A binder for this site on the DUF5675 family protein from Cyclobacteriaceae faced two kinds of chemistry side by side. A helical stretch displayed acidic and basic side chains, which are costly to strip of water without a suitable partner, while its methionines and the aromatic residues of nearby strands offered a largely nonpolar surface.

The target sequence was: MKLLMKREYGTHVTRGEISLYGKLLCKTLEPSVSSESIPCPEGLYRLECEYDENSGWHLYFEADDRRIKIRYNSVSAAKDCIVPVTCFKESMPLFTRLACRKLTDRLMDCMEEGEEVWLEIYSKSKPSTQIRWKLNPQNTLQAQEG

The starting binder was an antibody Fv: VH: QVQLQESGPGLVKPSETLSLTCTVSGFTFKNLAIHWVRQAPGKGLEWLGVIHNSGSTKYNTPFTSRLTISVDTSKNQFSLKLSSVTAADTAVYYCARQRLNYLLHWGQGTLVTVSS VL: EIVLTQSPDFQSVTPKEKVTITCRASQSVDDSLHWYQQKPDQSPKLLIKHASTLLSGIPSRFSGSGSGTDFTLTINSLEAEDAATYYCQQGYTSSYTFGQGTKLEIK

All structures and binding outcomes described here were computed, and none was measured in an assay. Binder residues carry the prefix H: for the heavy chain or L: for the light chain, and target residues carry no prefix. Numbering runs sequentially along each chain and follows no antibody scheme. Each variant introduced a single mutation into the parent, meaning the best design up to that point, and was compared with it.

## Variant 1: H:p.His52Glu

The H:p.His52Glu variant was predicted to bind the target worse. In the parent, this CDR-H2 histidine lay against Tyr51, but the variant could not be placed on the target with confidence. Exchanging a ring for a carboxylate may have cost packing and brought negative charge near Glu53. The histidine was retained.

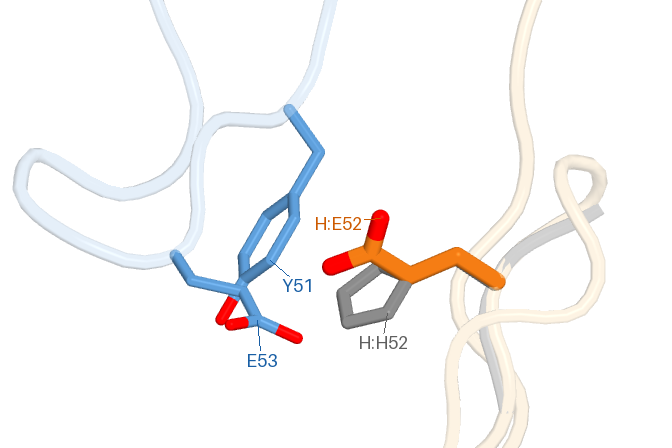
H:p.His52Glu is overlaid on the parent's pose near Tyr51 and Glu53, with the old side chain gray, the new one orange and target residues blue. Here and below, any dashes link polar atoms that lie close in one sampled model; the text follows the consensus of the predictions, so the two can differ.

## Variant 2: H:p.Phe27Met

The mutation H:p.Phe27Met seemed not to matter for predicted binding, and it was not adopted. The CDR-H1 phenylalanine had rested against Glu112, whereas methionine only grazed it, and H:Arg97 also lost its packing against that glutamate. These contacts apparently contributed little.

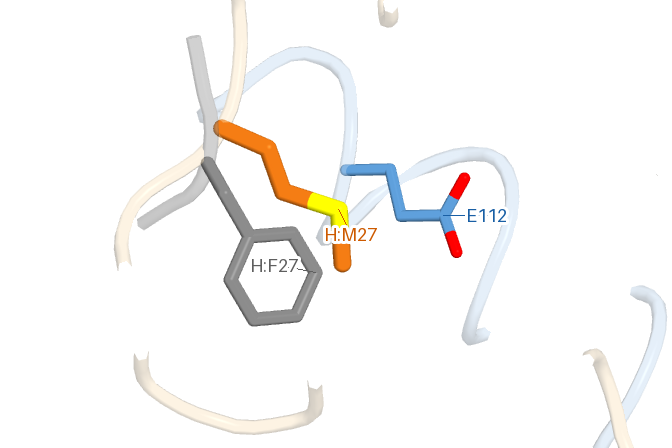
H:p.Phe27Met is shown beside Glu112.

## Variant 3: L:p.Asp31Ser

The binder bearing L:p.Asp31Ser fell far short of the parent in the predictions and was set aside. The aspartate, in CDR-L1, had formed a salt bridge with Arg101, and with serine no reliable binding mode emerged. A hydroxyl can form hydrogen bonds but cannot balance the charge of an arginine, which probably accounted for the loss.

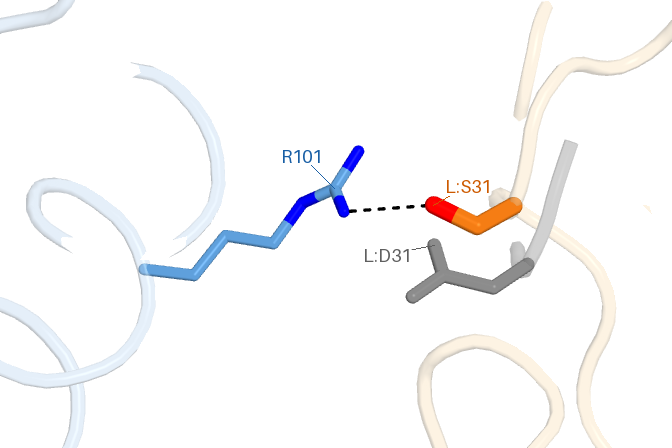
L:p.Asp31Ser is shown with Arg101.

## Variant 4: L:p.Asp31Thr

For L:p.Asp31Thr, the computed verdict was a large loss, and the parent stood. The charged partner of Arg101 was again removed, and the modelled complex was again uncertain. Threonine's extra methyl group brought no rescue, so the two substitutions together pointed to negative charge as the useful property here.

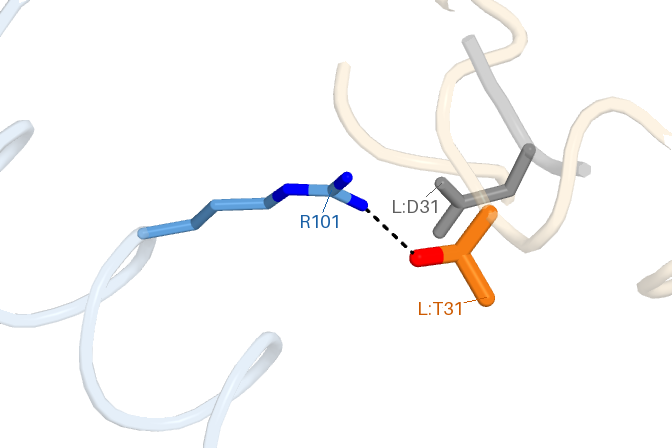
L:p.Asp31Thr is shown with Arg101.

## Variant 5: H:p.Asn31Ile

The H:p.Asn31Ile variant was predicted to bind less well and was dropped. This CDR-H1 asparagine had hydrogen-bonded to the backbone of Cys49 while contacting Cys49 and Trp57. No dependable structure was obtained with isoleucine, whose branched, nonpolar side chain may have been poorly suited to so close an approach to the polar backbone.

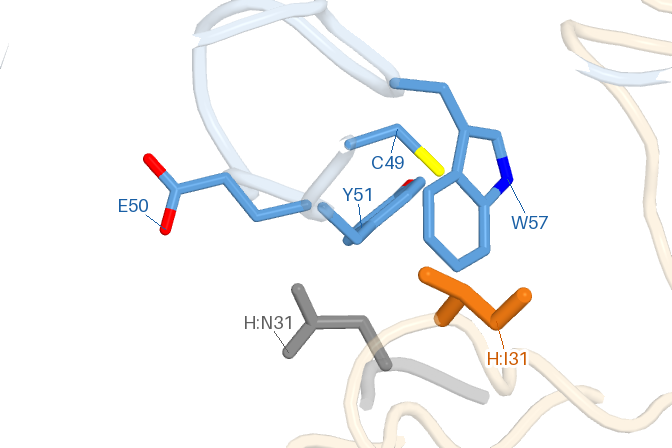
H:p.Asn31Ile is shown among Cys49, Glu50, Tyr51 and Trp57.

## Variant 6: L:p.Lys49Asp

The mutation L:p.Lys49Asp seemed to hurt predicted binding severely. Although it belonged to the framework, the lysine had made a salt bridge with Asp105. The variant had no well-defined position on the target, but reversing the charge would be expected to turn that attraction into repulsion. Lysine stayed.

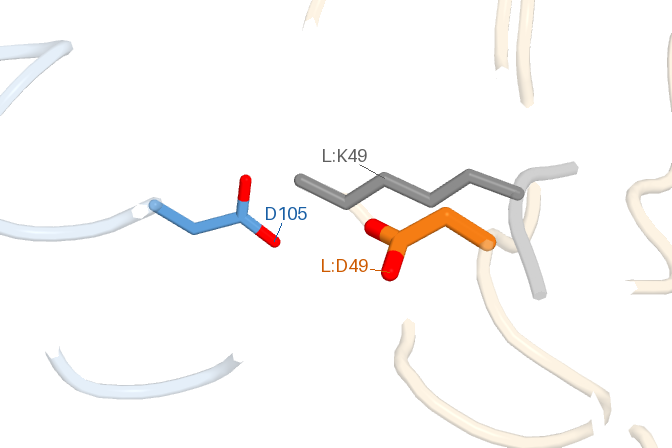
L:p.Lys49Asp is shown beside Asp105.

## Variant 7: H:p.Tyr102Arg

The binder bearing H:p.Tyr102Arg underperformed the parent in the predictions and was not kept. The CDR-H3 tyrosine had formed a hydrogen bond with Asp105. Arginine could in principle pair with that carboxylate, yet no trustworthy complex resulted. With L:Lys49 already engaging Asp105, another positive charge may have been unwelcome.

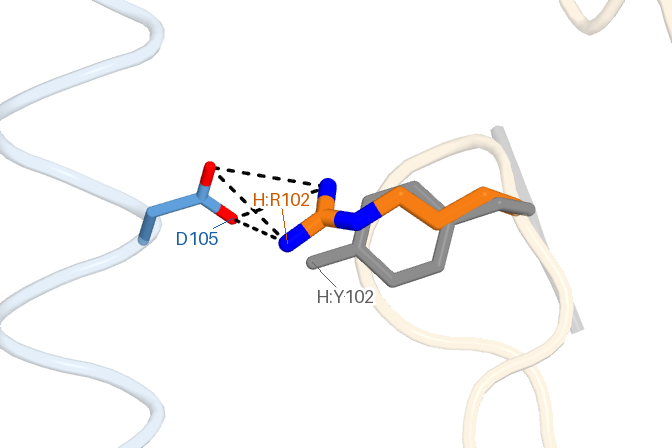
H:p.Tyr102Arg is shown with Asp105.

## Variant 8: H:p.Phe27Ala

For H:p.Phe27Ala, the computed verdict was neutral, leaving the parent unchanged. Alanine gave up the ring's contact with Glu112 and made no persistent contact of its own. Truncation to alanine reveals what a side chain contributes, and this result, like that with methionine, suggested that the ring was dispensable.

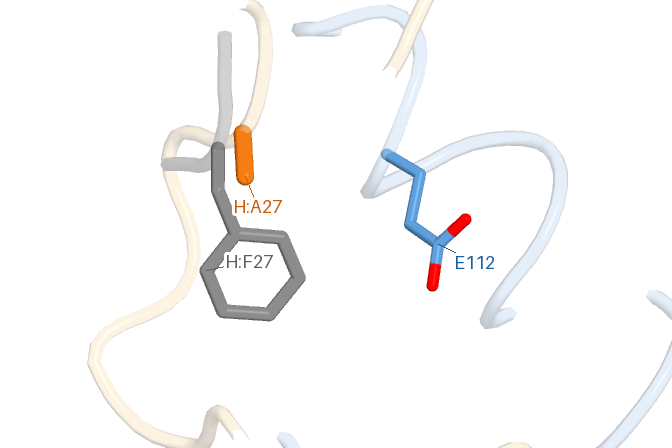
H:p.Phe27Ala is shown with Glu112.

## Variant 9: H:p.Arg97Gln

The H:p.Arg97Gln variant was predicted to bind the target better and became the parent. Arginine at the base of CDR-H3 had packed against Glu112 and formed a salt bridge with it, whereas glutamine hardly reached it. Contacts also shifted in CDR-H1, where H:Thr28 now met Met111 and Glu112, H:Phe29 met Cys49, and H:Asn31 left Trp57.

Removing the long arginine may have let CDR-H1 settle more favorably on the target. The salt bridge may also have been partly redundant, since H:Arg99 paired with the same glutamate.

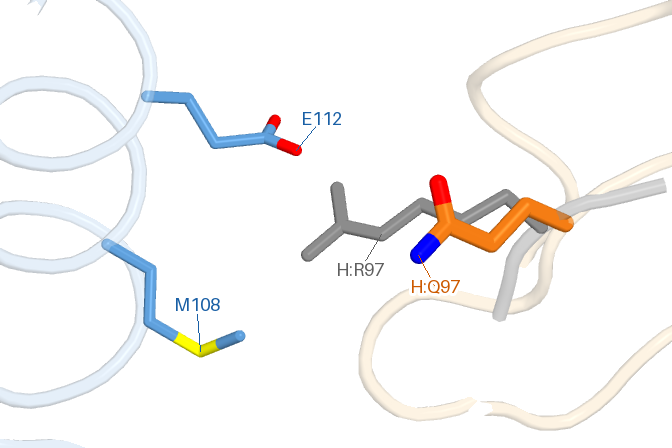
H:p.Arg97Gln is shown with Met108 and Glu112.

## Variant 10: H:p.Phe29Asp

The mutation H:p.Phe29Asp appeared to do great harm to predicted binding and was discarded. In the new parent, this CDR-H1 ring nestled among Cys49, Trp57, Met108, Met111 and Glu112, spanning strands and helix. The aspartate variant could not be positioned reliably. It presumably lost that packing while presenting a charge to a mostly hydrophobic patch with an acidic rim.

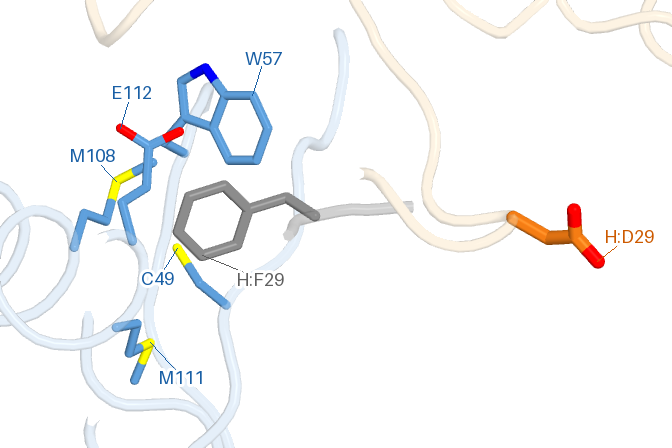
H:p.Phe29Asp is overlaid on the parent's pose with Cys49, Trp57, Met108, Met111 and Glu112.

## Variant 11: H:p.Tyr102Lys

The binder bearing H:p.Tyr102Lys was predicted to perform far below the parent, so tyrosine remained. The hydroxyl that had bonded to Asp105 was removed, and the complex became uncertain. Both lysine and arginine had now fared poorly, suggesting that this position suited a neutral, rigidly held donor better than a flexible cation.

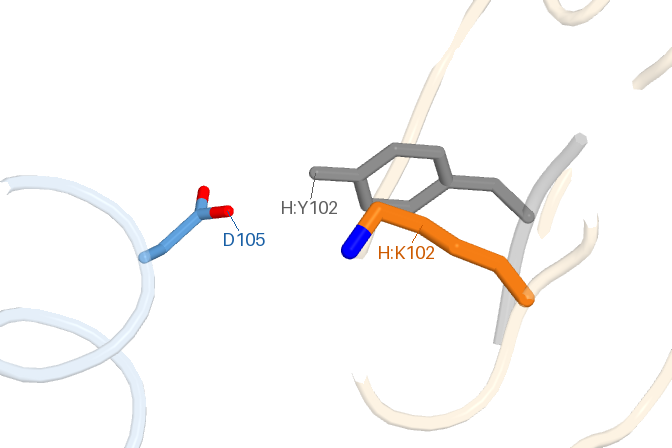
H:p.Tyr102Lys is shown with Asp105.

## Variant 12: H:p.His52Gln

The computed verdict on H:p.His52Gln was neutral, and the mutation was not carried forward. Glutamine preserved the packing against Tyr51 and added a hydrogen bond to it. Such a bond may yield little when it merely replaces one to water. Since the similarly shaped glutamate had done worse, albeit in an earlier parent, charge was the likelier cause of that loss.

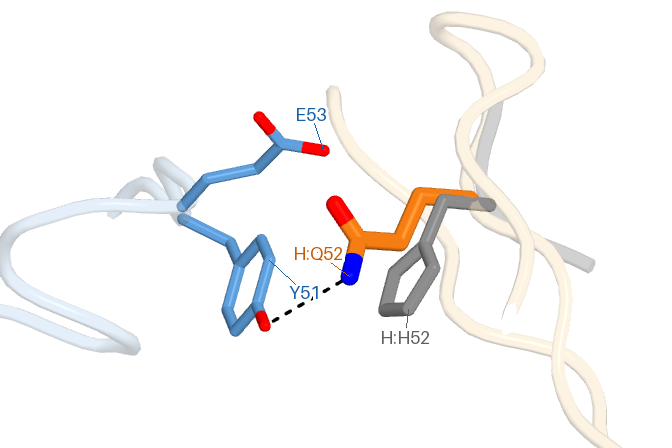
H:p.His52Gln is shown near Tyr51 and Glu53.

## Variant 13: H:p.Phe29Trp

The H:p.Phe29Trp variant was predicted to bind worse and was set aside. Tryptophan made no lasting contact with the patch that phenylalanine had occupied. H:Thr28 also lost Met111 and Glu112, and H:Asn31 lost the hydrogen bond it made in this parent to the Tyr51 backbone. The larger ring probably did not fit and displaced its neighbors in the loop.

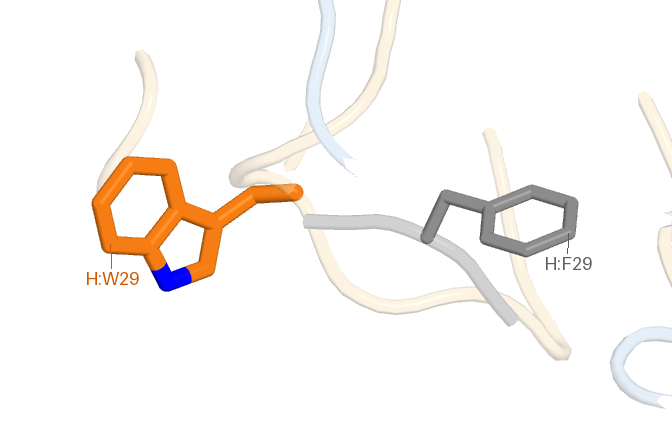
H:p.Phe29Trp is shown with the parent binder overlaid on the variant's pose and no target residue near enough to draw.

## Variant 14: H:p.Asn31Ser

The mutation H:p.Asn31Ser seemed to help predicted binding, and it joined H:p.Arg97Gln in the parent. Asparagine had contacted Tyr51 and hydrogen-bonded to its backbone. Serine did the same and also lay against Glu50 and Trp57. A smaller polar residue probably allowed a closer approach to the strands, consistent with the earlier loss on introducing isoleucine.

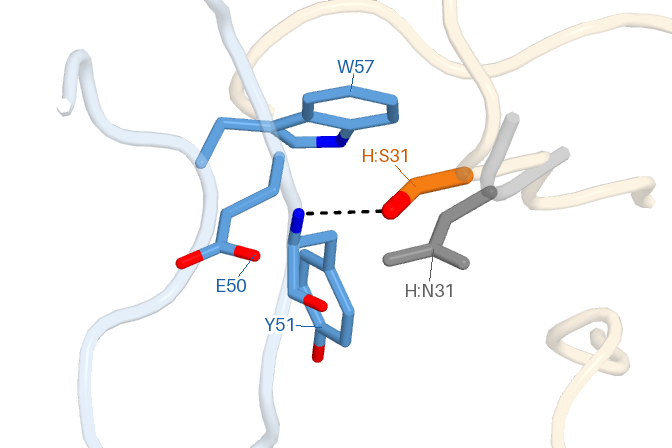
H:p.Asn31Ser is shown with Glu50, Tyr51 and Trp57.

## Variant 15: H:p.Phe29Pro

The binder bearing H:p.Phe29Pro trailed the parent in the predictions and was dropped. Proline still touched Cys49 and Trp57 but no longer reached Met108, Met111 or Glu112. H:Thr28 lost its hold on the helix, and H:Ser31 its bond to the Tyr51 backbone. New contacts from H:Val2 to Glu112, and from H:Phe27 to Met111 and Glu112, did not compensate. Proline was probably too short to span the patch, and its constrained backbone may have reshaped the loop.

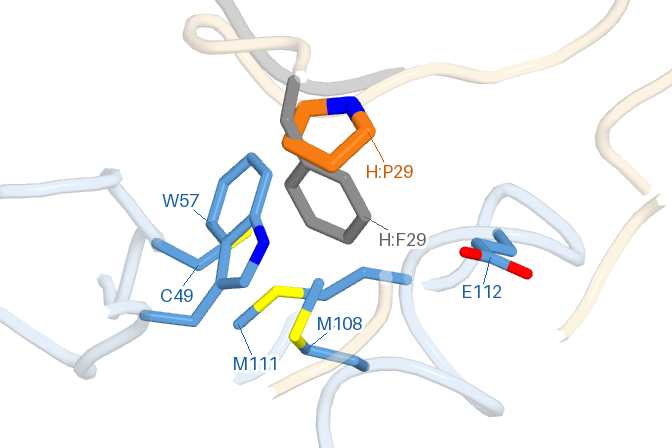
H:p.Phe29Pro is shown with Cys49, Trp57, Met108, Met111 and Glu112.

## Variant 16: H:p.Arg99Lys

For H:p.Arg99Lys, the computed verdict was a loss, and arginine was retained. This CDR-H3 residue had formed salt bridges with Asp105, Asp109 and Glu112 while lying against Met108. Lysine kept all of these except the bridge to Asp105. With the charge unchanged, the difference probably lay in geometry, since a broad guanidinium group can span carboxylates that a compact ammonium group cannot.

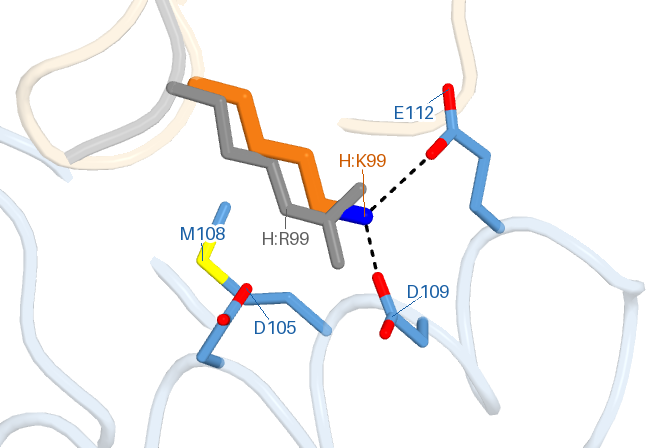
H:p.Arg99Lys is shown with Asp105, Met108, Asp109 and Glu112.

## Variant 17: H:p.Ala33Leu

The H:p.Ala33Leu variant was predicted to bind the target better and was adopted. Alanine in CDR-H1 had only brushed Trp57, whereas leucine packed against both Tyr51 and Trp57. The longer aliphatic side chain probably filled spare room beside the rings and buried more nonpolar surface.

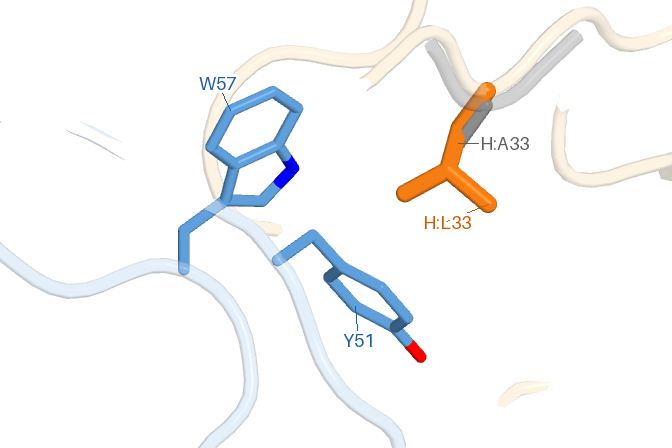
H:p.Ala33Leu is shown beside Tyr51 and Trp57.

## The resulting design

The best design overall combined H:p.Arg97Gln, H:p.Asn31Ser and H:p.Ala33Leu. It ranked far above the starting design in predicted binding, and its interface was modelled with confidence.

Its sequence was: VH: QVQLQESGPGLVKPSETLSLTCTVSGFTFKSLLIHWVRQAPGKGLEWLGVIHNSGSTKYNTPFTSRLTISVDTSKNQFSLKLSSVTAADTAVYYCAQQRLNYLLHWGQGTLVTVSS VL: EIVLTQSPDFQSVTPKEKVTITCRASQSVDDSLHWYQQKPDQSPKLLIKHASTLLSGIPSRFSGSGSGTDFTLTINSLEAEDAATYYCQQGYTSSYTFGQGTKLEIK

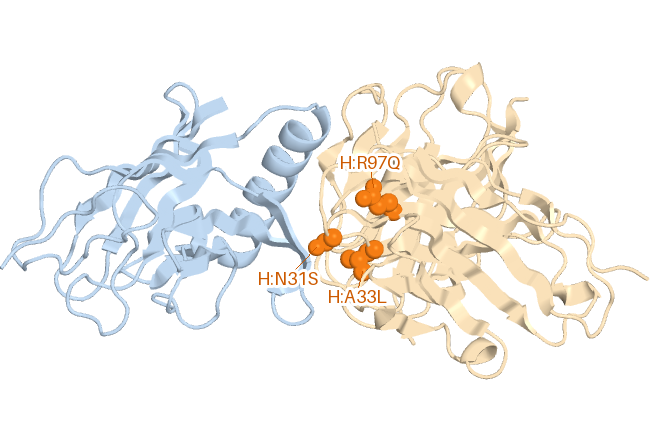
The whole final complex is shown with the target pale blue, the binder pale orange and the side chains that differ from the start as orange spheres.

On the nonpolar part of the site, the predictions favored a closely fitted CDR-H1. This meant phenylalanine at H:29 between the strands and the helical methionines, a small polar serine at H:31 against the Tyr51 backbone, and leucine at H:33 against Tyr51 and Trp57. Glutamine was preferred to arginine at H:97, even at the price of a salt bridge. Position H:27 tolerated methionine or alanine, and H:52 accepted histidine or glutamine.

Along the charged helix, the predictions favored specific partners: arginine at H:99 for Asp105, Asp109 and Glu112, lysine at L:49 and tyrosine at H:102 for Asp105, and aspartate at L:31 for Arg101. H:Thr28, H:Leu100, H:His105 and L:His50 also contacted the target in the final model, but their preferences went untested.

The changes to avoid, as far as the predictions showed, were removing the charge at L:31, reversing it at L:49, and placing an acid at H:29 or H:52. Tryptophan or proline at H:29, isoleucine at H:31 and lysine at H:99 were also disfavored, as was a cation at H:102 despite the acid beside it. Complementary charge appeared to help only where the shape and position of the side chain suited the site as well.